# Nanobody substitutions against an HPt domain

The target is an HPt domain-containing protein from a Spirochaetales bacterium.

Target sequence: MHAVEEHHRFDKLIRKYYCDQQMIRELLKILVRDLPNSLHELEAGLMETNVAKVRKAAHSLANISGTVLESEILDLARKVEYACASQNLKEAELYLPPLRERVSELCVDAGKFLQVS

Starting nanobody, numbered sequentially along the chain: QVQLVETGGGLVQAGGSLRLSCAASGRLFKLLDIAWFRQAPGTEREFVALINVFGITTYADSVKGRFVISRDNDKNMAYLQMNSLKSEDTAIYYCGAEWFSGGRLSEDEDDYDYWGQGTQVTVSS

Computed backbone of the complex, before any changes:
């Protein structure tokens, strides 16, 4: 299916949920709020050297990213979770810059999508 | 926001039954794995049962065969049918939810992002 003026980043998401626009919008609204909050908690956990807090934040990032089919953020968040399982916060820290960048880009794109519709 | 509200708790005699309900707001319930946890005074919150978006279930050993978790996506509801209740089942029961992301079935309370306020179940001798 080919929609005029659709946002390409979310094409797979729209197809997965059968073009249910209200569901897509509700999900993206939650994403714009919850991803930055989870990223903030991950950063706080790293500063506190709190492995459990980092793992919990990474798990939340992974789950909602997977729900919206954002595989790169999902993969990065899973790597943080794995690093926490071996208590390797130095490795977890390596994934923070790309996570920050990708989450920021996603939230900008989601915001634009929400304004058009 | 995903909001969860538990109902159906109360006082029941040992051997009796109760059915707990977890109502979710919004259109996103069908994207969530749902679990019940419980907490008695002076104890840690303990896993009871979960049901994922595909209807696959897992139970704690202490409730297996006595409790049944189910879901109705059309009504945005999950249920916990509790049979053959024992005094050790006395606790506050919490409904938790997490986004489904690949079929992992988590019994870890830290993996759940959304929680109700809980409903008290008291089982008397």
């Amino acid at each position: 299916m080919h929609a005029v003026e659709e946002h390409h980043r979310f094409d797979k998401l729209i197809r997965k949920y059968y073009c249910d626009q209200q569901m897509i919008r509700e999900l993206l609204k939650i994403l714009v709020r919850d991803l930055p909050n989870s990223l903030h908690e991950l950063e706080a956990g790293l500063m506190e050297t709190n492995v459990a807090k980092v793992r919990k934040a990474a798990h939340s990032l992974a789950n909602i990213s997977g729900t919206v089919l954002e595989s790169e953020i999902l993969d990065l968040a899973r790597k943080v979770e794995y690093a926490c399982a071996s208590q390797n916060l130095k490795e977890a820290e390596l994934y923070l810059p790309p996570l920050r960048e990708r989450v920021s880009e996603l939230c900008v794109d989601a915001g634009k999508f929400l304004q058009v519709s | 926001q995903v909001q969860l509200v538990e109902t159906g708790g109360g006082l029941v005699q040992a051997g009796g039954s109760l059915r707990l309900s977890c109502a979710a707001s919004g259109r996103l319930f069908k994207l969530l794995d749902i679990a019940w946890f419980r907490q008695a005074p002076g104890t840690e919150r303990e896993f009871v049962a979960l049901i994922n978006v595909f209807g696959i279930t897992t139970y704690a050993d202490s409730v297996k065969g006595r409790f049944v978790i189910s879901r109705d996506n059309d009504k945005n509801m999950a249920y916990l049918q509790m049979n053959s209740l024992k005094s050790e089942d006395t606790a506050i029961y919490y409904c938790g939810a997490e986004w489904f992301s690949g079929g992992r079935l988590s019994e870890d309370e830290d993996d759940y992002d959304y929680w109700g306020q809980g409903t008290q179940v008291t089982v008397s001798s």

All structures and binding effects described here come from prediction, not from measurement.

## 1. D111E

The starting nanobody serves as the template, the best design so far. What happens when its CDR3 receives D111E?

Result: Predicted affinity falls. D111 forms a salt bridge with target R55, rests against target H59 and hydrogen-bonds to it through a backbone atom. The mutant cannot be placed reliably on the target. Glutamate keeps the charge but is one carbon longer, suggesting that reach matters here.

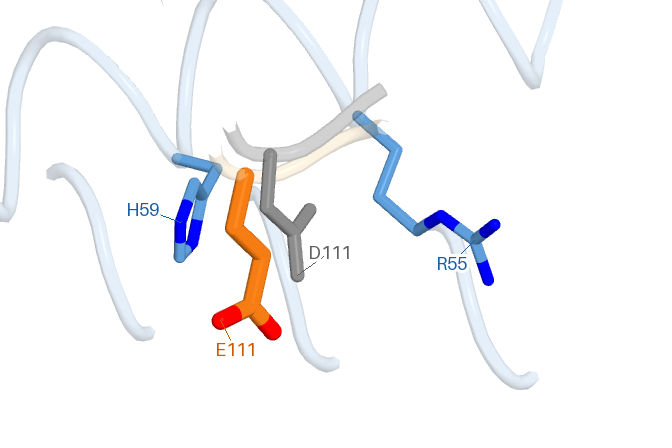
D111E near target R55 and H59, with the old side chain gray, the new one orange and target residues blue. Only one of the repeated predictions is pictured each time, with dashes for its possible hydrogen bonds; only those that persist from model to model count as bonds in the text.

## 2. L28N

How does L28N, in CDR1, compare with the template?

Result: The mutant is a poorer predicted binder. L28 lies against E26, L27 and I30 on a target helix, whereas the asparagine mutant has no dependable bound model. A polar amide probably suits this largely nonpolar patch less well than leucine does.

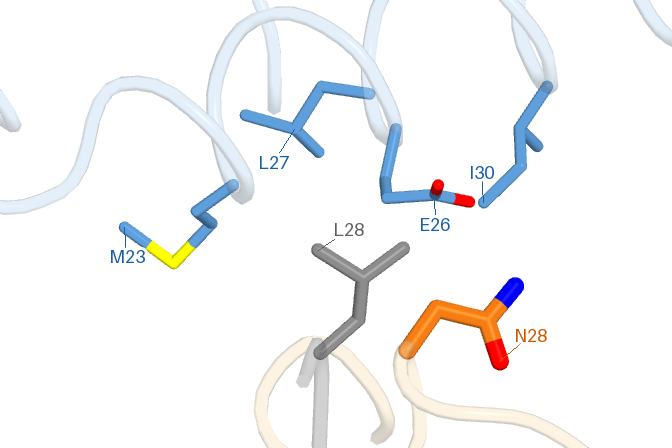
L28N beside target M23, E26, L27 and I30.

## 3. W99N and D111Q

What follows from pairing W99N with D111Q in CDR3?

Result: The pair is disfavored by the calculation. W99 covers target L27, I30, N63, I64 and T67, with a backbone hydrogen bond to N63, while D111 pairs with target R55. The mutant's binding position is uncertain. Losing the large ring, the charge or both could be responsible.

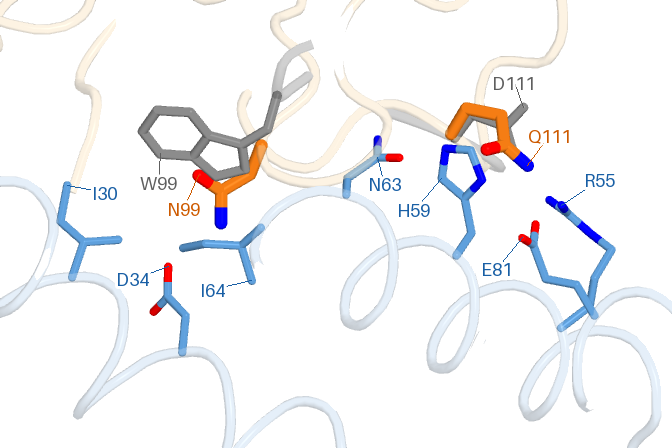
W99N and D111Q, laid onto the template's pose, with target I30, D34, R55, H59, N63, I64 and E81.

## 4. L31F

What does L31F do in CDR1?

Result: It is computed to be unfavorable. L31 nestles among target Y17, L27 and T67, but no trustworthy complex emerges with phenylalanine. Both side chains are hydrophobic, so the site may be sensitive to size and shape.

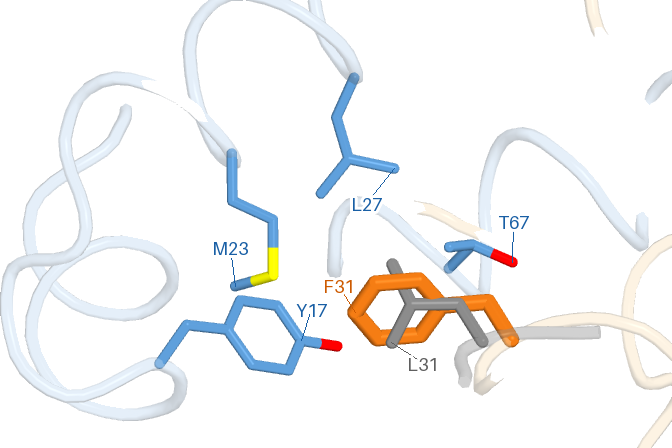
L31F among target Y17, M23, L27 and T67.

## 5. D111S

How does CDR3 respond to D111S?

Result: Predicted affinity falls, and the bound arrangement is again unreliable. Serine is small and can hydrogen-bond, but cannot replace aspartate's salt bridge to target R55. Together with the glutamate mutant, this suggests that position 111 needs both a negative charge and a short side chain.

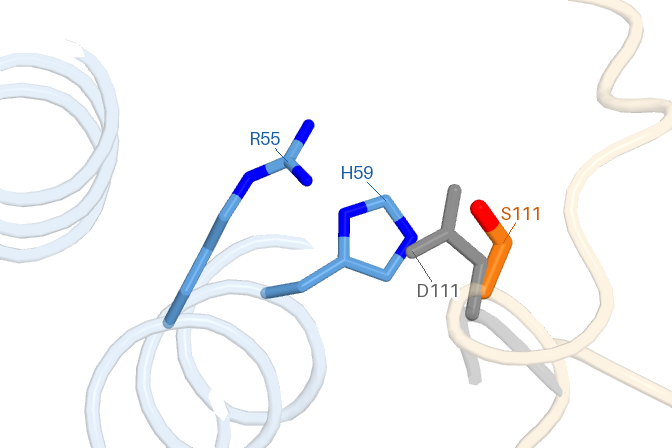
D111S beside target R55 and H59.

## 6. D110S

What about the neighboring CDR3 substitution, D110S?

Result: Predicted affinity is essentially unchanged, and the template stays. D110 only grazes target R55 and K56, while serine hydrogen-bonds to R55. Binder Q1 also gains a hydrogen bond to target R33, and binder L31 reaches target M23. These additions bring no clear benefit, but the charge at 110 seems dispensable.

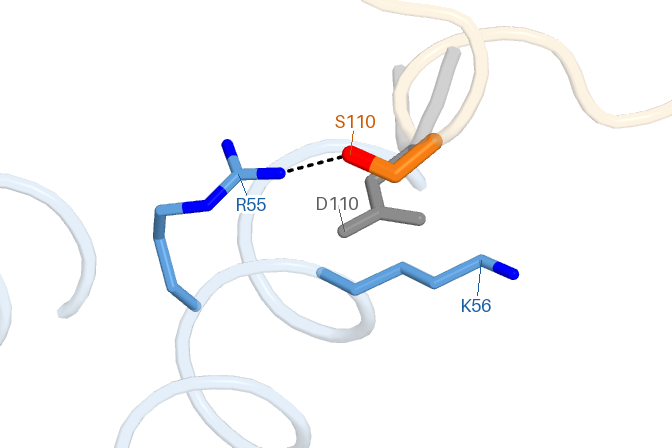
D110S near target R55 and K56.

## 7. W99F

Where does W99F take the design when it is the only change to CDR3?

Result: The mutant is a better predicted binder and becomes the template. Phenylalanine keeps tryptophan's contacts with target L27, I30, N63, I64 and T67, including the backbone hydrogen bond to N63. Binder F100 loses its backbone hydrogen bond to T67, and binder S101 loses its hydrogen bond and packing with N63. The contacts do not explain the gain, although the smaller ring evidently covers the same patch.

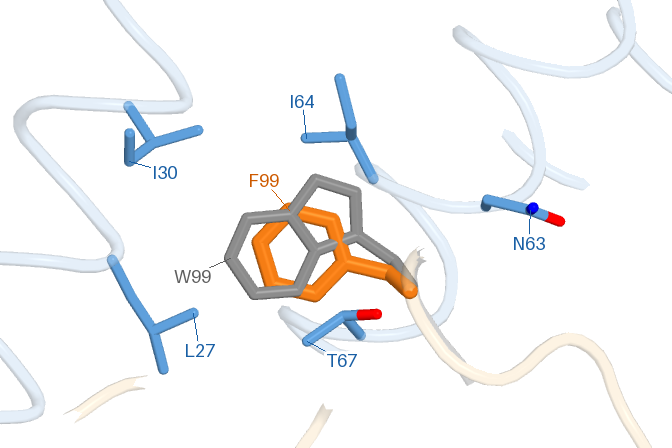
W99F against target L27, I30, N63, I64 and T67.

## 8. L31R

What is the effect of L31R in CDR1?

Result: Predicted affinity falls sharply. In this template L31 contacts target Y17, M23 and L27; with arginine, no convincing bound model forms. Burying a long, charged side chain among these residues is probably costly. Like phenylalanine, arginine may also be too large for the space.

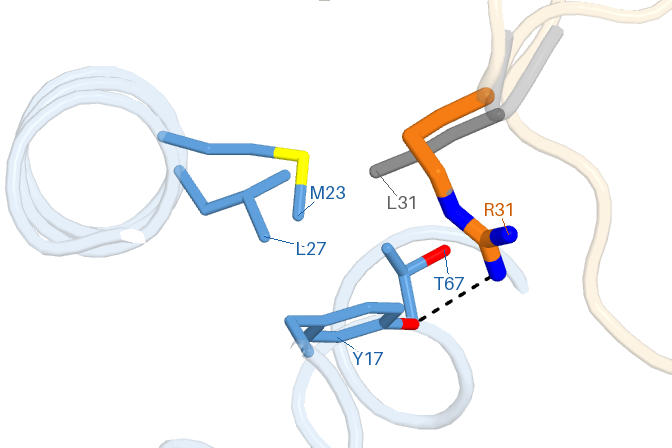
L31R among target Y17, M23, L27 and T67.

## 9. S101G

How does the nanobody fare with S101G in CDR3?

Result: The substitution is favored by the calculation and enters the template. S101 only brushes target H59, N63 and R78. G101 makes a backbone-to-backbone hydrogen bond with target N63 and a backbone hydrogen bond to target T67. Binder G102 also bonds to N63, and binder L31 and F100 settle against T67, although F99 leaves target I64. Having no side chain plausibly lets the loop lie closer to the helix.

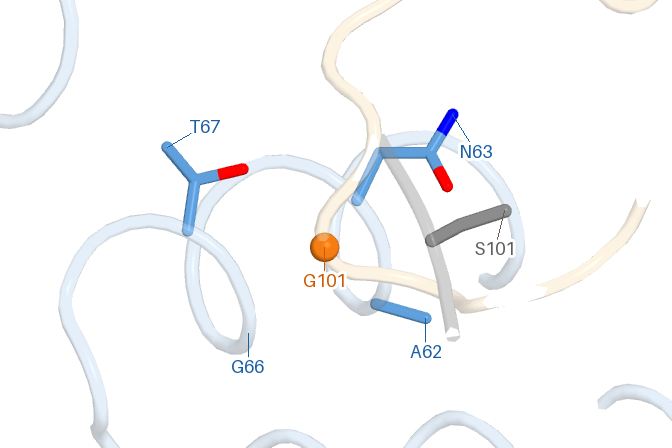
S101G, with the old binder laid onto the new pose, near target A62, N63, G66 and T67.

## 10. Y112E

What comes of Y112E, further along CDR3?

Result: The mutant is a much poorer predicted binder. Neither residue has a stable contact with the target, yet binder G101 loses its backbone bond to target N63. The tyrosine may support the loop's shape, or the added charge may disturb it.

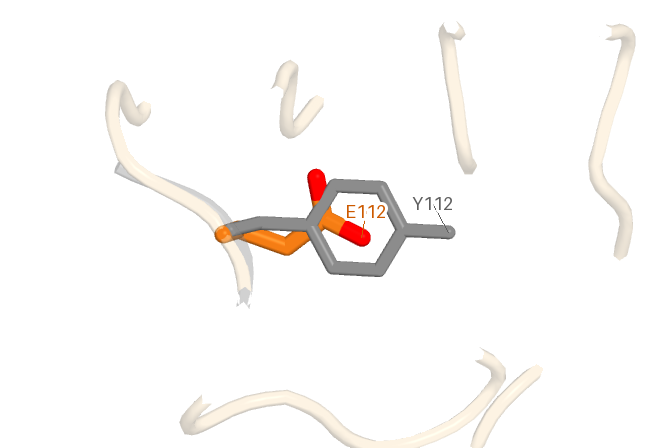
Y112E, with no target residue close enough to be drawn.

## 11. G101Y

How does G101Y in CDR3 affect predicted binding?

Result: It is computed to be strongly unfavorable. Tyrosine lies against target G66 and L74, but glycine's backbone bonds to target N63 and T67 disappear. Binder L31 loses target M23 and T67, and binder F100 also leaves T67. Since glycine outperforms both serine and tyrosine, a close backbone approach appears more valuable here than side-chain contact.

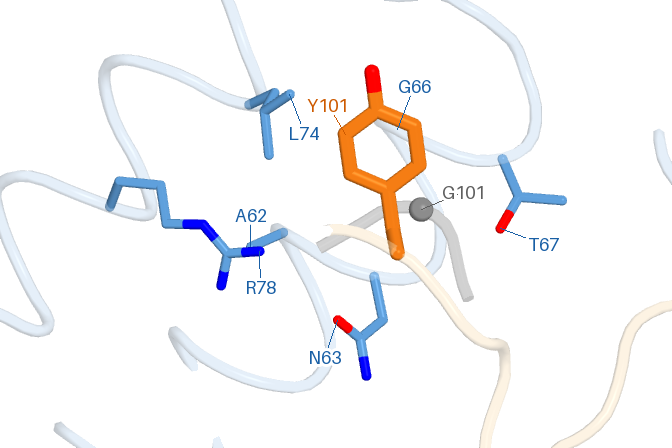
G101Y near target A62, N63, G66, T67, L74 and R78.

## 12. L28Q

What does the calculation make of L28Q in CDR1?

Result: Predicted affinity falls steeply. L28 contacts target M23, E26, L27 and I30, of which glutamine keeps only I30. The losses spread: binder L31 leaves target M23, F100 leaves target T67, and G101 loses its bond to target N63. Two amides of different length now fare worse than leucine, pointing to a need for nonpolar packing.

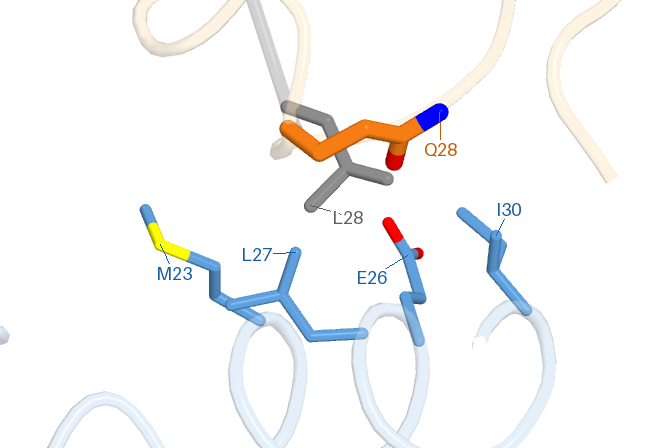
L28Q beside target M23, E26, L27 and I30.

## 13. F100G and D108R

What happens when CDR3 takes F100G and D108R together?

Result: Predicted affinity rises, and the template takes both substitutions. F100 rests on target T67, which glycine scarcely reaches. D108 forms a salt bridge with target R55, whereas R108 lies against R55 despite their like charges. Binder D113 also loses its hydrogen bond to target S60. These changes do not account for the gain, and neither substitution can be credited alone.

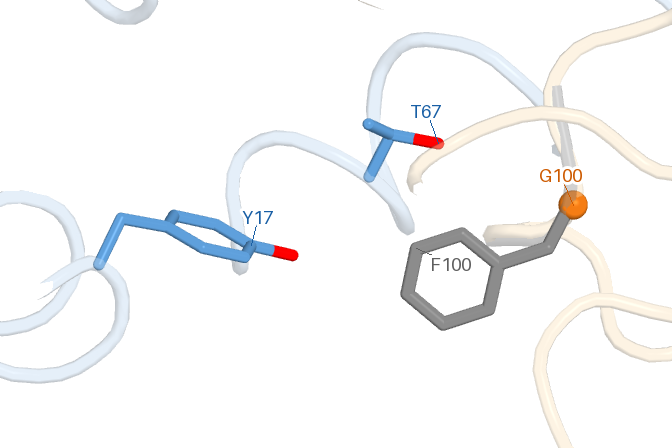
F100G near target Y17 and T67.

## 14. F99W and R104N

How does the CDR3 combination of F99W and R104N compare?

Result: Predicted affinity holds about level, so the template is retained. Tryptophan keeps phenylalanine's contacts and adds target I64. Position 104 trades packing on target Y82 for a hydrogen bond to target N63. Binder D110 gains a backbone hydrogen bond and D113 a salt bridge, both with target K56, while binder L31 loses target M23 and G102 loses its bond to N63. The gains and losses may cancel, but the two substitutions cannot be separated.

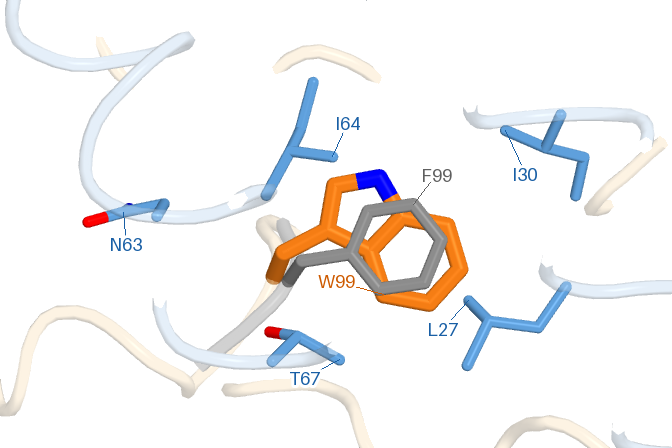
F99W against target L27, I30, N63, I64 and T67.

## 15. L105P

What does L105P do within CDR3?

Result: It is computed to be favorable and is carried into the template. Neither leucine nor proline makes a lasting target contact, and binder G102 loses its backbone bond to target N63. Proline restricts the backbone and might steady a useful loop shape, but the contacts offer no explanation.

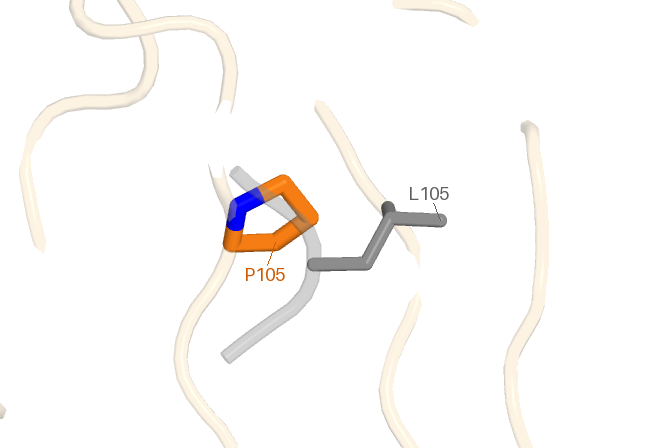
L105P, with no target residue near enough to be drawn.

## 16. K30R and R104G

What follows when K30R in CDR1 accompanies R104G in CDR3?

Result: The mutant is disfavored by the calculation. K30 lies along target Y17 and M23, contacts that arginine does not maintain. R104 only skims target H59 and E81, and glycine has no persistent contact. Binder G102 regains its bond to target N63. The lost lysine packing is a plausible cause, though a more flexible CDR3 could also contribute.

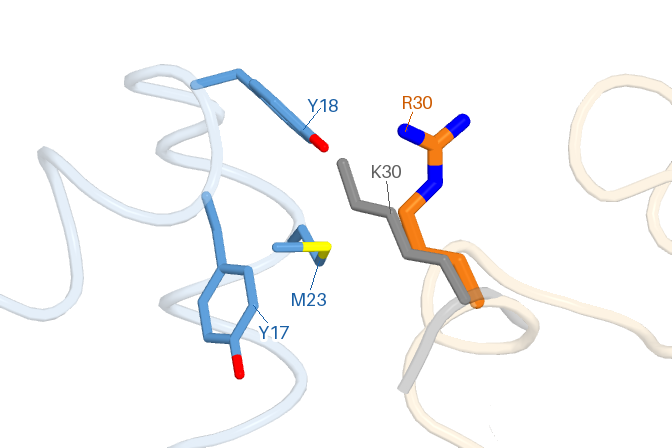
K30R near target Y17, Y18 and M23.

## 17. Y114Q

How does the design respond to Y114Q at the end of CDR3?

Result: Predicted affinity barely moves, and the template stands. Y114 has only a marginal contact with target I30, and glutamine has no consistent one. Binder G102 gains a backbone bond to target N63 without clear benefit. The ring at 114 seems to contribute little in this template.

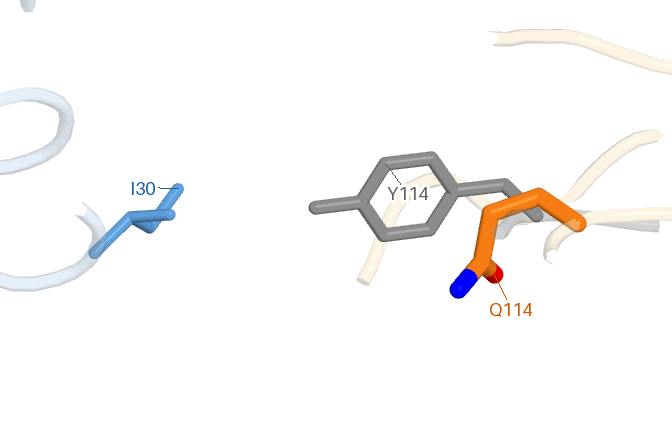
Y114Q near target I30.

## What the predictions favor for this target

The best design is the mutant from step 15, carrying W99F, F100G, S101G, L105P and D108R. It is a far better predicted binder than the starting nanobody, and its interface is modelled with confidence.

Final sequence: QVQLVETGGGLVQAGGSLRLSCAASGRLFKLLDIAWFRQAPGTEREFVALINVFGITTYADSVKGRFVISRDNDKNMAYLQMNSLKSEDTAIYYCGAEFGGGGRPSEREDDYDYWGQGTQVTVSS

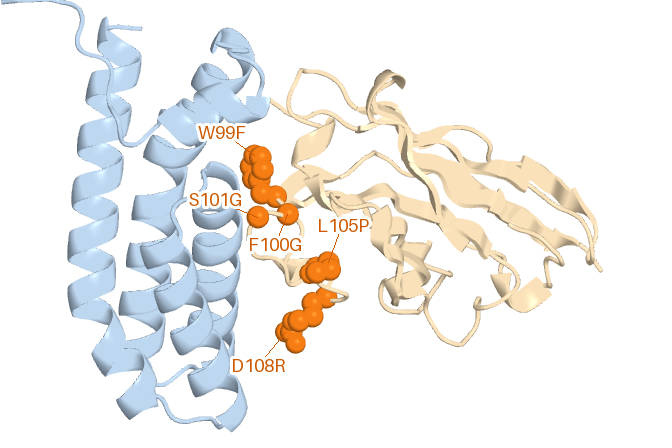
The final complex, with the target pale blue, the binder pale orange and side chains that differ from the start as orange spheres.

In CDR1, the predictions favor leucine at 28 and 31, on the target surface formed by Y17, M23, E26, L27 and T67. K30 packs alongside, and R27 forms a salt bridge with target D20, although R27 is never varied.

In CDR3, they favor an aromatic ring at 99 over target L27, I30, N63 and T67, with phenylalanine preferred in the only isolated comparison. Glycine at 101 appears to let the backbone bond to the target helix. Aspartate at 111 supplies a short acidic partner for target R55, while the untested E98 hydrogen-bonds to target H59 and N63. Proline is favored at 105, and G100 and R108 are supported only as a pair.

The calculations argue against amides at 28, larger or charged side chains at 31, bulk at 101, and lengthening or neutralizing D111. They also disfavor glutamate in place of Y112, even though that position makes no steady contact with the target.